# Swapping nanobody residues against a DUF2783 protein

The target is a DUF2783 domain-containing protein from Rhizobiaceae: MKTIDNSTHTIAKPPLSPPDISLVERAFLRSLDMLHLSTRDPEAVRLAALAIHLFQTGLHDEDFLRRALLEAGEQRDDR

The starting nanobody, numbered sequentially along its chain: QVQLQESGGGLVQPGGSLRLSCAASGTTFRSLVMGWYRQAPGKERELVASILLSGGTGYAESVEGRFTISRDNVKNTLYLQMNSLKPEDTAMYYCRDALSDSWGQGTQVTVSS

Predicted starting complex, target first:
């Protein structure tokens, strides 16, 4: 029995492998291109962090990840 | 803060169907990406289905054609329709809001002859 009694003790998040980094980078850069953003844009920084986070939640399909990032970039005027 | 509550699990025979629900509550529920995950005893939790706010969906190969994810943004509810269930689908099922990194407590699905 573990001494930690939080209900959130479940999944380890392994570090990104080189192929994982490449996948995330491709999805990220394609989403920036579609949003007409440069990598120096403050919004690009937010989307980069989001891309890594979403990959770590299990989104390993490059096209789905790209679509998620595009929607995230488009939603900034929604709220 | 988003709070998530799964329901709809149960015991079902192979070939049967179940519909899982995940009710979301909190100050803002406009999560860009929602997903259903499952974890069988002794195995890693795995993504089963994902859905974008726009309605775009993705599925794990093992469930493609049998499971359907959907969402109702008026009711703040995520669904997983599970058809043609197999013993291999036995697991605790969780919903997740990817942006808030929130999980529900899970609902058990048991497929047994």
């Amino acid at each position: 029995m573990k001494t930690i009694d939080n209900s959130t003790h479940t999944i380890a998040k392994p570090p990104l492998s080189p192929p994982d980094i490449s996948l995330v980078e491709r999805a990220f850069l394609r989403s920036l291109d579609m949003l007409h953003l440069s990598t120096r844009d403050p919004e690009a920084v937010r989307l980069a962090a989001l891309a890594i986070h979403l990959f770590q939640t299990g989104l390993h399909d490059e096209d789905f990840l790209r679509r998620a990032l595009l929607e995230a970039g488009e939603q900034r005027d929604d709220r | 803060q988003v709070q998530l509550q799964e329901s709809g699990g149960g015991l079902v025979q192979p070939g049967g169907s179940l519909r899982l629900s995940c009710a979301a509550s909190g100050t803002t529920f406009r999560s860009l990406v929602m997903g259903w995950y499952r974890q069988a005893p002794g195995k890693e939790r795995e993504l089963v289905a994902s859905i974008l706010l726009s309605g775009g969906t993705g599925y794990a190969e093992s469930v493609e054609g049998r499971f359907t994810i959907s969402r109702d943004n008026v009711k703040n509810t995520l669904y997983l329709q599970m058809n043609s269930l197999k013993p291999e689908d036995t697991a605790m099922y969780y919903c997740r809001d990817a942006l808030s990194d929130s999980w529900g407590q899970g609902t058990q699905v048991t497929v047994s002859s």

All structures and changes in binding described here are computed predictions, and no measurement has confirmed them.

## Step 1: Position 99

The first swap is L to I at position 99 in CDR3, where leucine grazes the target's helical residues L50, H53 and L54.

The variant scores far above the starting design and becomes the incumbent. Isoleucine makes the same light contacts, so they do not explain the gain. Its branch near the backbone may help hold the loop in a suitable shape.

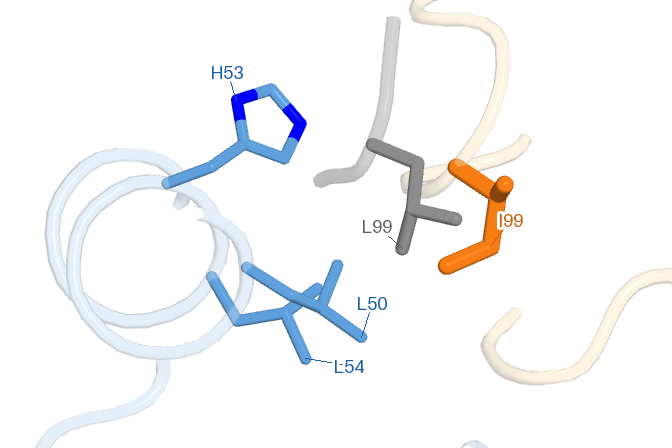
L to I at position 99 beside target L50, H53 and L54, with the old side chain gray, the new one orange and the target blue. In every panel, a dashed line is a polar contact in that particular model; the text counts only contacts that most of the models share.

## Step 2: Positions 30 and 99

This step pairs R to N at position 30 in CDR1 with I back to L at 99. R30 has no lasting target contact, while I99 brushes target L50, H53 and L54.

The pair is predicted to be strongly deleterious. N30 also makes no lasting contact. L99 now packs against its three neighbors, but binder V33 loses target L54, and binder R96 and A98 lose T57. Leucine may seat the loop less well, as step 1 suggests, though N30 could contribute.

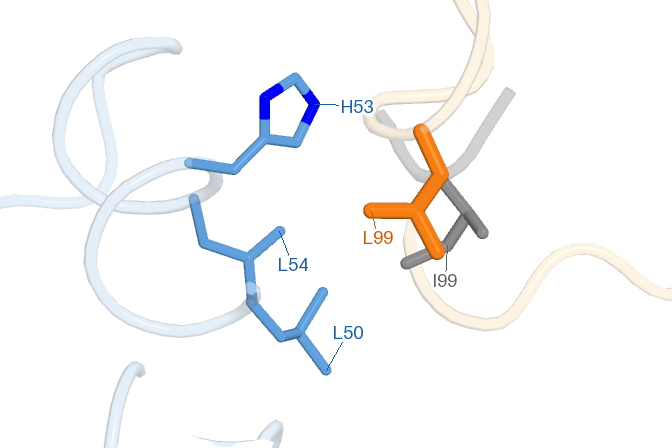
I to L at position 99, with target L50, H53 and L54.

## Step 3: Positions 52 and 53

In CDR2, L goes to N at both 52 and 53. Binder L52 lies against target F64, R67, A68 and E71, while L53 only skims E71 and Q75.

The result scores far below the incumbent, and the model cannot place the nanobody reliably. A polar amide probably replaces L52's broad nonpolar contact poorly, although the swaps are not separated here.

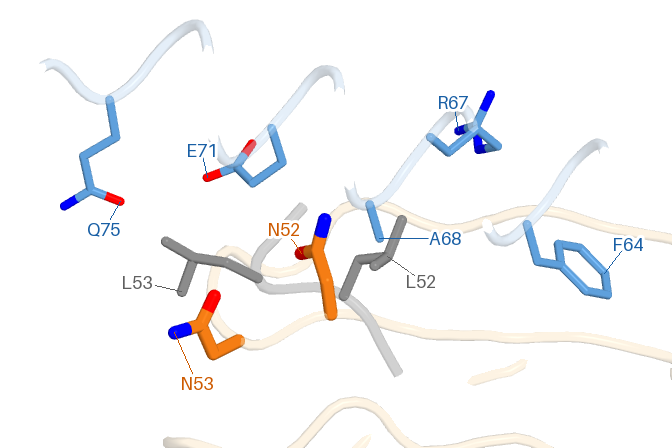
L to N at positions 52 and 53, with target F64, R67, A68, E71 and Q75.

## Step 4: Position 32

Next comes L to F at position 32 in CDR1, where leucine rests on target E71 and A72.

On its own, this swap scores far below the incumbent. Phenylalanine keeps A72 but trades E71 for Q75. The rigid ring may fit this stretch of helix less well than leucine does.

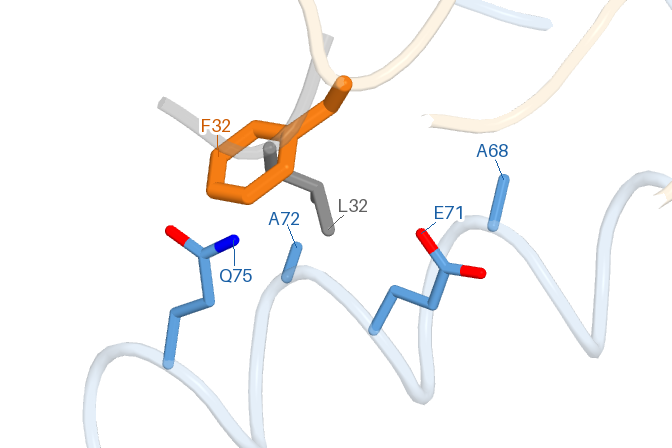
L to F at position 32, with target A68, E71, A72 and Q75.

## Step 5: Positions 54 and 101

The swaps are S to E at position 54 in CDR2 and D to E at 101 in CDR3. Binder S54 hydrogen-bonds to target E71 through both backbone and side chain, and D101 hydrogen-bonds to target H53.

The predicted effect is strongly deleterious, with no dependable binding pose. Repulsion between the new E54 and target E71 is a plausible cause, but lengthening residue 101 may also matter.

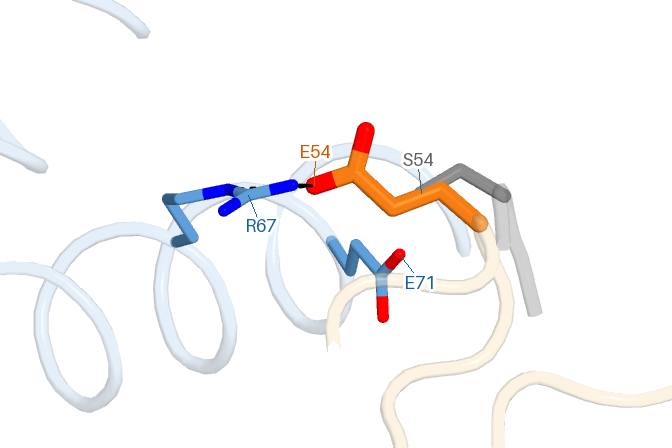
S to E at position 54, with target R67 and E71.

## Step 6: Position 96

Here the swap is R to S at position 96 in CDR3, where arginine leans on target T57.

This variant scores below the incumbent. Serine makes no persistent target contact, presumably because it lacks arginine's reach.

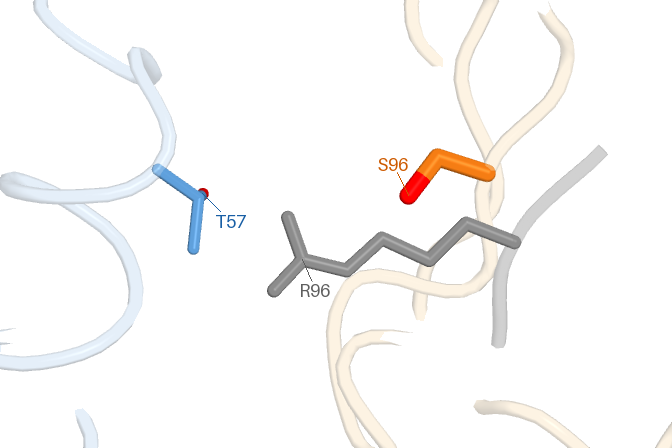
R to S at position 96, with target T57.

## Step 7: Positions 56 and 58

Two CDR2 glycines change: G to P at position 56 and G to N at 58. Both lightly touch target F64, and G56 also grazes R67.

Together they are predicted to be beneficial, giving a new incumbent. P56 packs against R67 and N58 against F64, although binder L47 loses contact with target L59. The side chains probably fill empty space and may stiffen the loop, but neither can be credited alone.

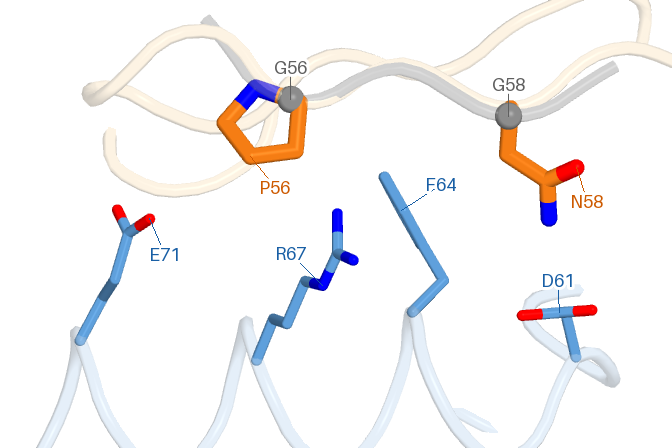
G to P at 56 and G to N at 58, with target D61, F64, R67 and E71.

## Step 8: Positions 53 and 98

This step combines L to N at position 53 with A to F at 98 in CDR3. Binder L53 skims target E71 and Q75, and the backbone of A98 hydrogen-bonds to target H53.

The combination is predicted to be neutral, so the incumbent stays. N53 keeps the light contacts, while F98 retains the hydrogen bond and adds target L54, T57 and L59. Binder V33 loses L54 and binder L52 loses E71, perhaps offsetting that gain. Since N53 is tolerated here, N52 looks the likelier problem in step 3.

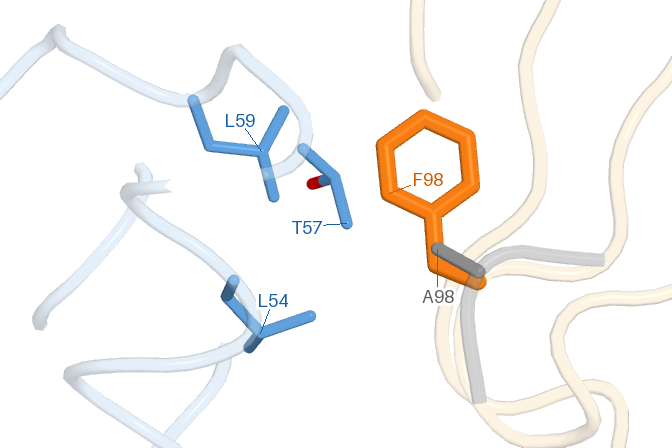
A to F at position 98, superposed, with target L54, T57 and L59.

## Step 9: Positions 32 and 101

The swaps are L to I at position 32 and D to S at 101. L32 sits on target E71 and A72, while D101 now only brushes target H53 and T57.

The pair scores far below the incumbent. I32 keeps both contacts and adds Q75, whereas S101 has no stable partner. Either the altered branching at 32 or the missing carboxylate at 101 could be responsible.

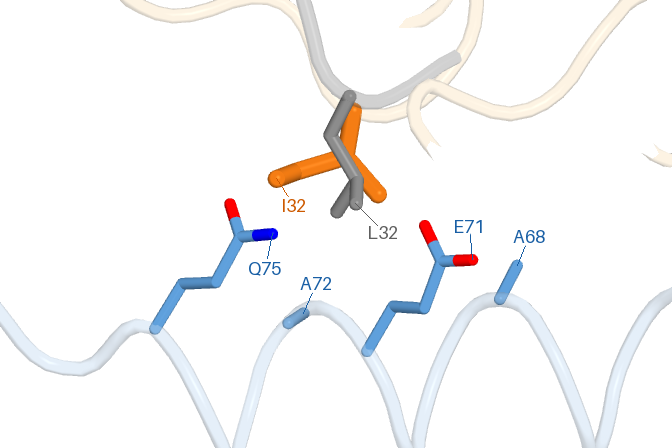
L to I at position 32, with target A68, E71, A72 and Q75.

## Step 10: Positions 32 and 50

L to F at position 32 comes with S to T at 50 in CDR2. L32 contacts target E71 and A72, and binder S50 lies against F64.

A strongly deleterious effect is predicted. F32 again shifts to A72 and Q75, T50 keeps F64, and the backbone of binder L53 gains a hydrogen bond to E71. Given step 4, phenylalanine could account for the loss, leaving threonine's effect unknown.

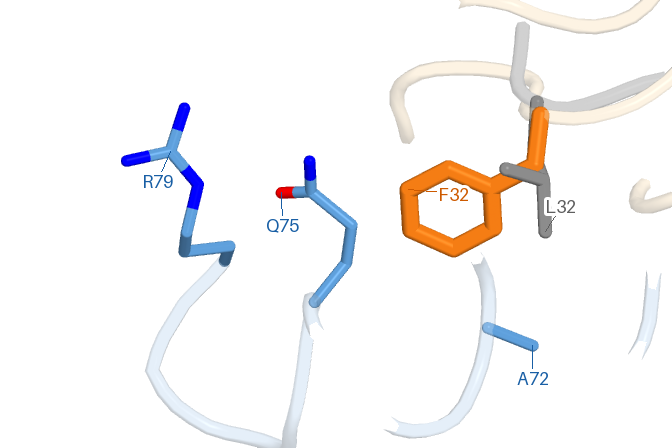
L to F at position 32, superposed, with target A72, Q75 and R79.

## Step 11: Positions 52 and 56

Within CDR2, L goes to M at position 52 and P to V at 56. L52 covers target F64, R67, A68 and E71, and P56 rests on R67.

The variant scores below the incumbent. M52 keeps the same partners, while V56 moves to F64. Both replacements are more flexible, which may cost some precision of fit.

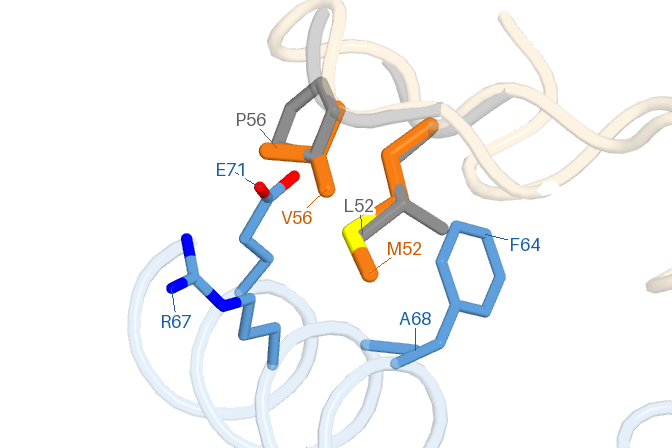
L to M at 52 and P to V at 56, superposed, with target F64, R67, A68 and E71.

## Step 12: Positions 54 and 98

The swaps are S to K at position 54 and A to L at 98. Binder S54 hydrogen-bonds to target E71, and A98's backbone to target H53.

This pair scores above the incumbent and replaces it. Both backbone hydrogen bonds survive. K54 gives up serine's side-chain bond but lies along E71 and forms a salt bridge with target E74, while L98 packs against target T57 and L59. Charge pairing and added nonpolar contact could both help.

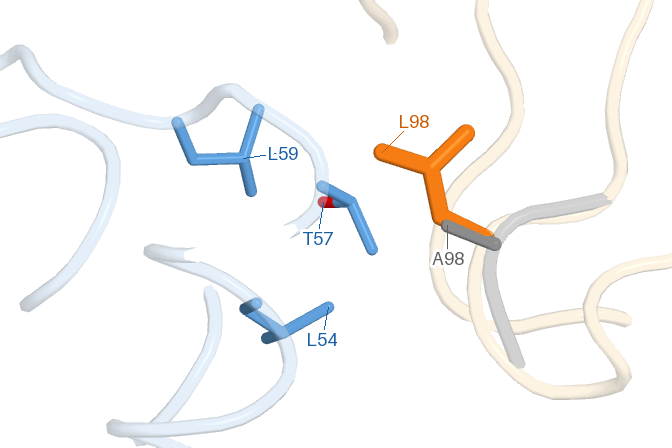
A to L at position 98, superposed, with target L54, T57 and L59.

## Step 13: Positions 32 and 96

Now L to F at position 32 accompanies R to I at 96. L32 touches target E71 and A72, and R96 touches T57.

The swaps are predicted to be deleterious. F32 spreads across A68, E71, A72 and Q75, and binder I99 gains a backbone hydrogen bond to target H53, but I96 loses T57. The added contacts apparently cannot make up for a poorer fit at 32, the lost arginine, or both.

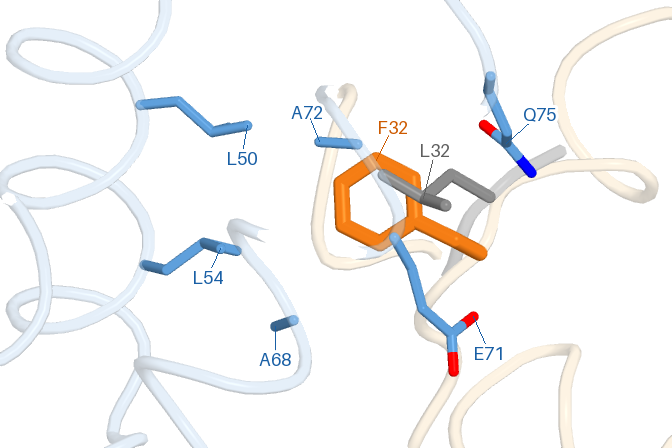
L to F at position 32, with target L50, L54, A68, E71, A72 and Q75.

## Step 14: Positions 54 and 58

This step makes K to R at position 54 and N to F at 58. K54 engages target E71 and E74, and N58 rests on F64.

The result scores below the incumbent. R54 preserves lysine's interactions, F58 touches target D61 as well as F64, and binder L47 regains target L59. These contacts leave the decline unexplained, though a nonpolar ring beside acidic D61 may be unfavorable.

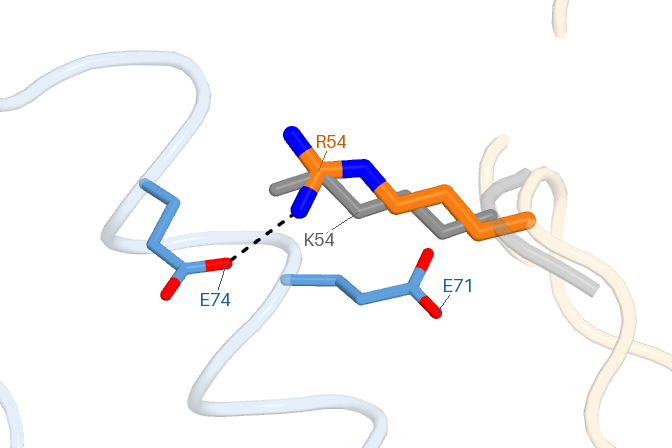
K to R at position 54, with target E71 and E74.

## Step 15: Positions 96 and 98

In CDR3, R goes to S at position 96 and L to Y at 98. Both old side chains contact target T57, and L98 also meets L59 and bonds to H53 through its backbone.

This design scores far below the incumbent. Y98 keeps H53 and L59, but neither new residue holds T57. Losing both contacts may explain why the drop exceeds that of step 6.

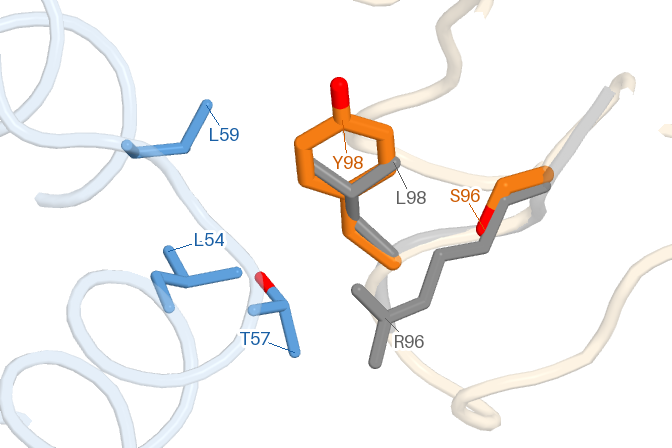
R to S at 96 and L to Y at 98, superposed, with target L54, T57 and L59.

## Step 16: Positions 54 and 56

K returns to S at position 54, alongside P to T at 56. K54 contacts target E71 and pairs with E74, while P56 lies against R67.

The variant scores about level with the incumbent, which is retained. S54 hydrogen-bonds to E71 without reaching E74, and T56 settles on F64. The salt bridge and proline therefore seem dispensable, unless the swaps compensate for each other.

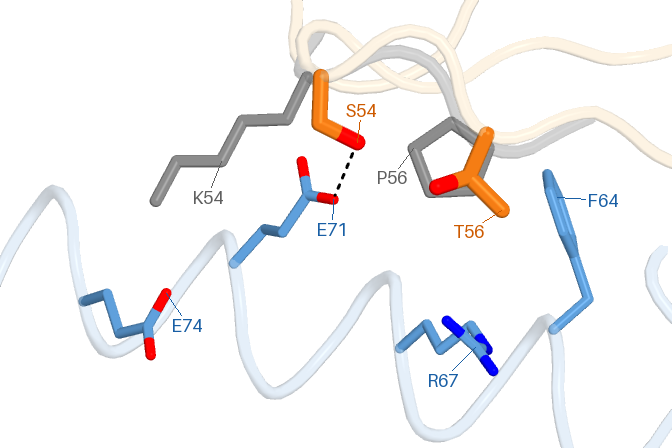
K to S at 54 and P to T at 56, with target F64, R67, E71 and E74.

## Step 17: Positions 52 and 54

The swaps are L to I at position 52 and K to E at 54. L52 spans target F64, R67, A68 and E71, and K54 engages E71 and E74.

The prediction is strongly deleterious, and the pose becomes uncertain. As in step 5, glutamate at 54 would face acidic target residues, making repulsion likely. Isoleucine's share is unknown.

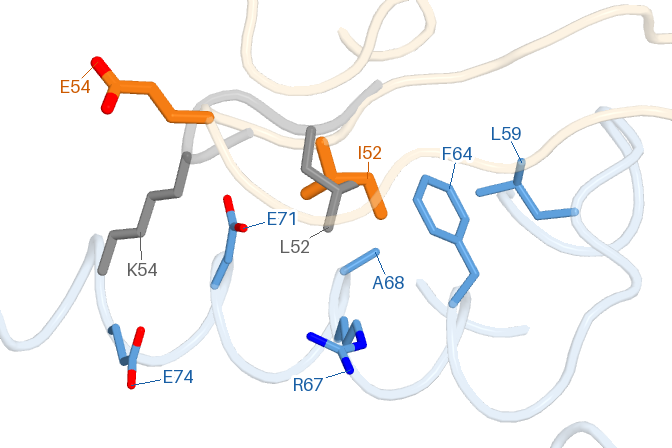
L to I at 52 and K to E at 54, superposed on the incumbent's pose, with target L59, F64, R67, A68, E71 and E74.

## Step 18: Positions 32 and 50

Here L goes to E at position 32 and S to D at 50. L32 rests on target E71 and A72, and binder S50 on F64.

The pair scores far below the incumbent and yields no trustworthy pose. E32 would bring negative charge near E71, and D50 would press a charge against an aromatic ring. Either could disrupt the interface.

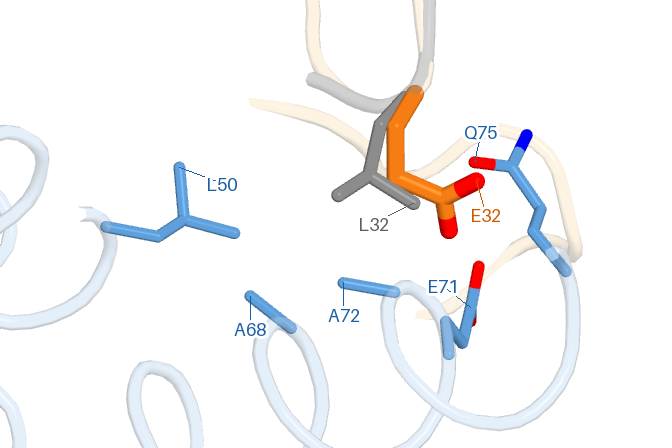
L to E at position 32, superposed on the incumbent's pose, with target L50, A68, E71, A72 and Q75.

## The final design

The best design comes from step 12 and carries binder K54, P56, N58, L98 and I99. It scores far above the start, with a confidently predicted interface.

Its sequence is: QVQLQESGGGLVQPGGSLRLSCAASGTTFRSLVMGWYRQAPGKERELVASILLKGPTNYAESVEGRFTISRDNVKNTLYLQMNSLKPEDTAMYYCRDLISDSWGQGTQVTVSS

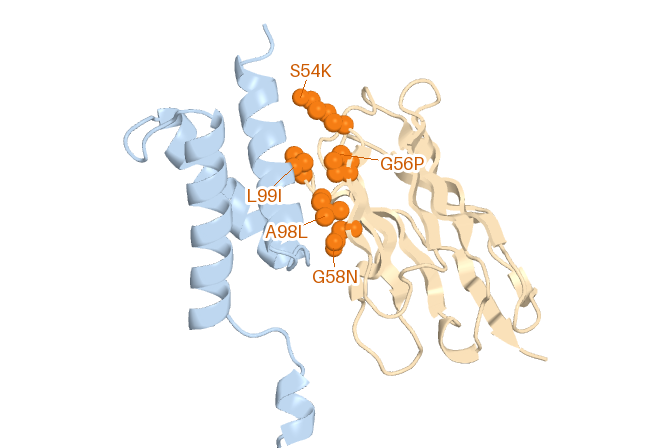
The final complex, with the target pale blue, the binder pale orange and the side chains that differ from the start as orange spheres.

## What this target wants

Along the target helix from F64 to E74, the predictions favor leucines at binder positions 32 and 52, with a small serine at 50 against F64. Proline at 56 and asparagine at 58 together outperform glycines. Position 54 suits lysine or serine, either of which hydrogen-bonds to E71.

Around target H53 to L59, they favor isoleucine at binder 99, a long arginine at 96 reaching T57, and leucine at 98 covering T57 and L59 while its backbone bonds to H53. Binder V33 against target L54, L47 against target G58, and Y37's hydrogen bond to the T57 backbone complete the modelled interface, though none was varied.

The predictions disfavor phenylalanine at 32 and shorter side chains at 96. Acidic residues at 32, 50 or 54, asparagine at 52 and replacements for D101 also look risky, though each was tried only alongside another swap. Extra contacts alone do not reliably improve predicted binding here; side-chain shape and charge appear to matter more.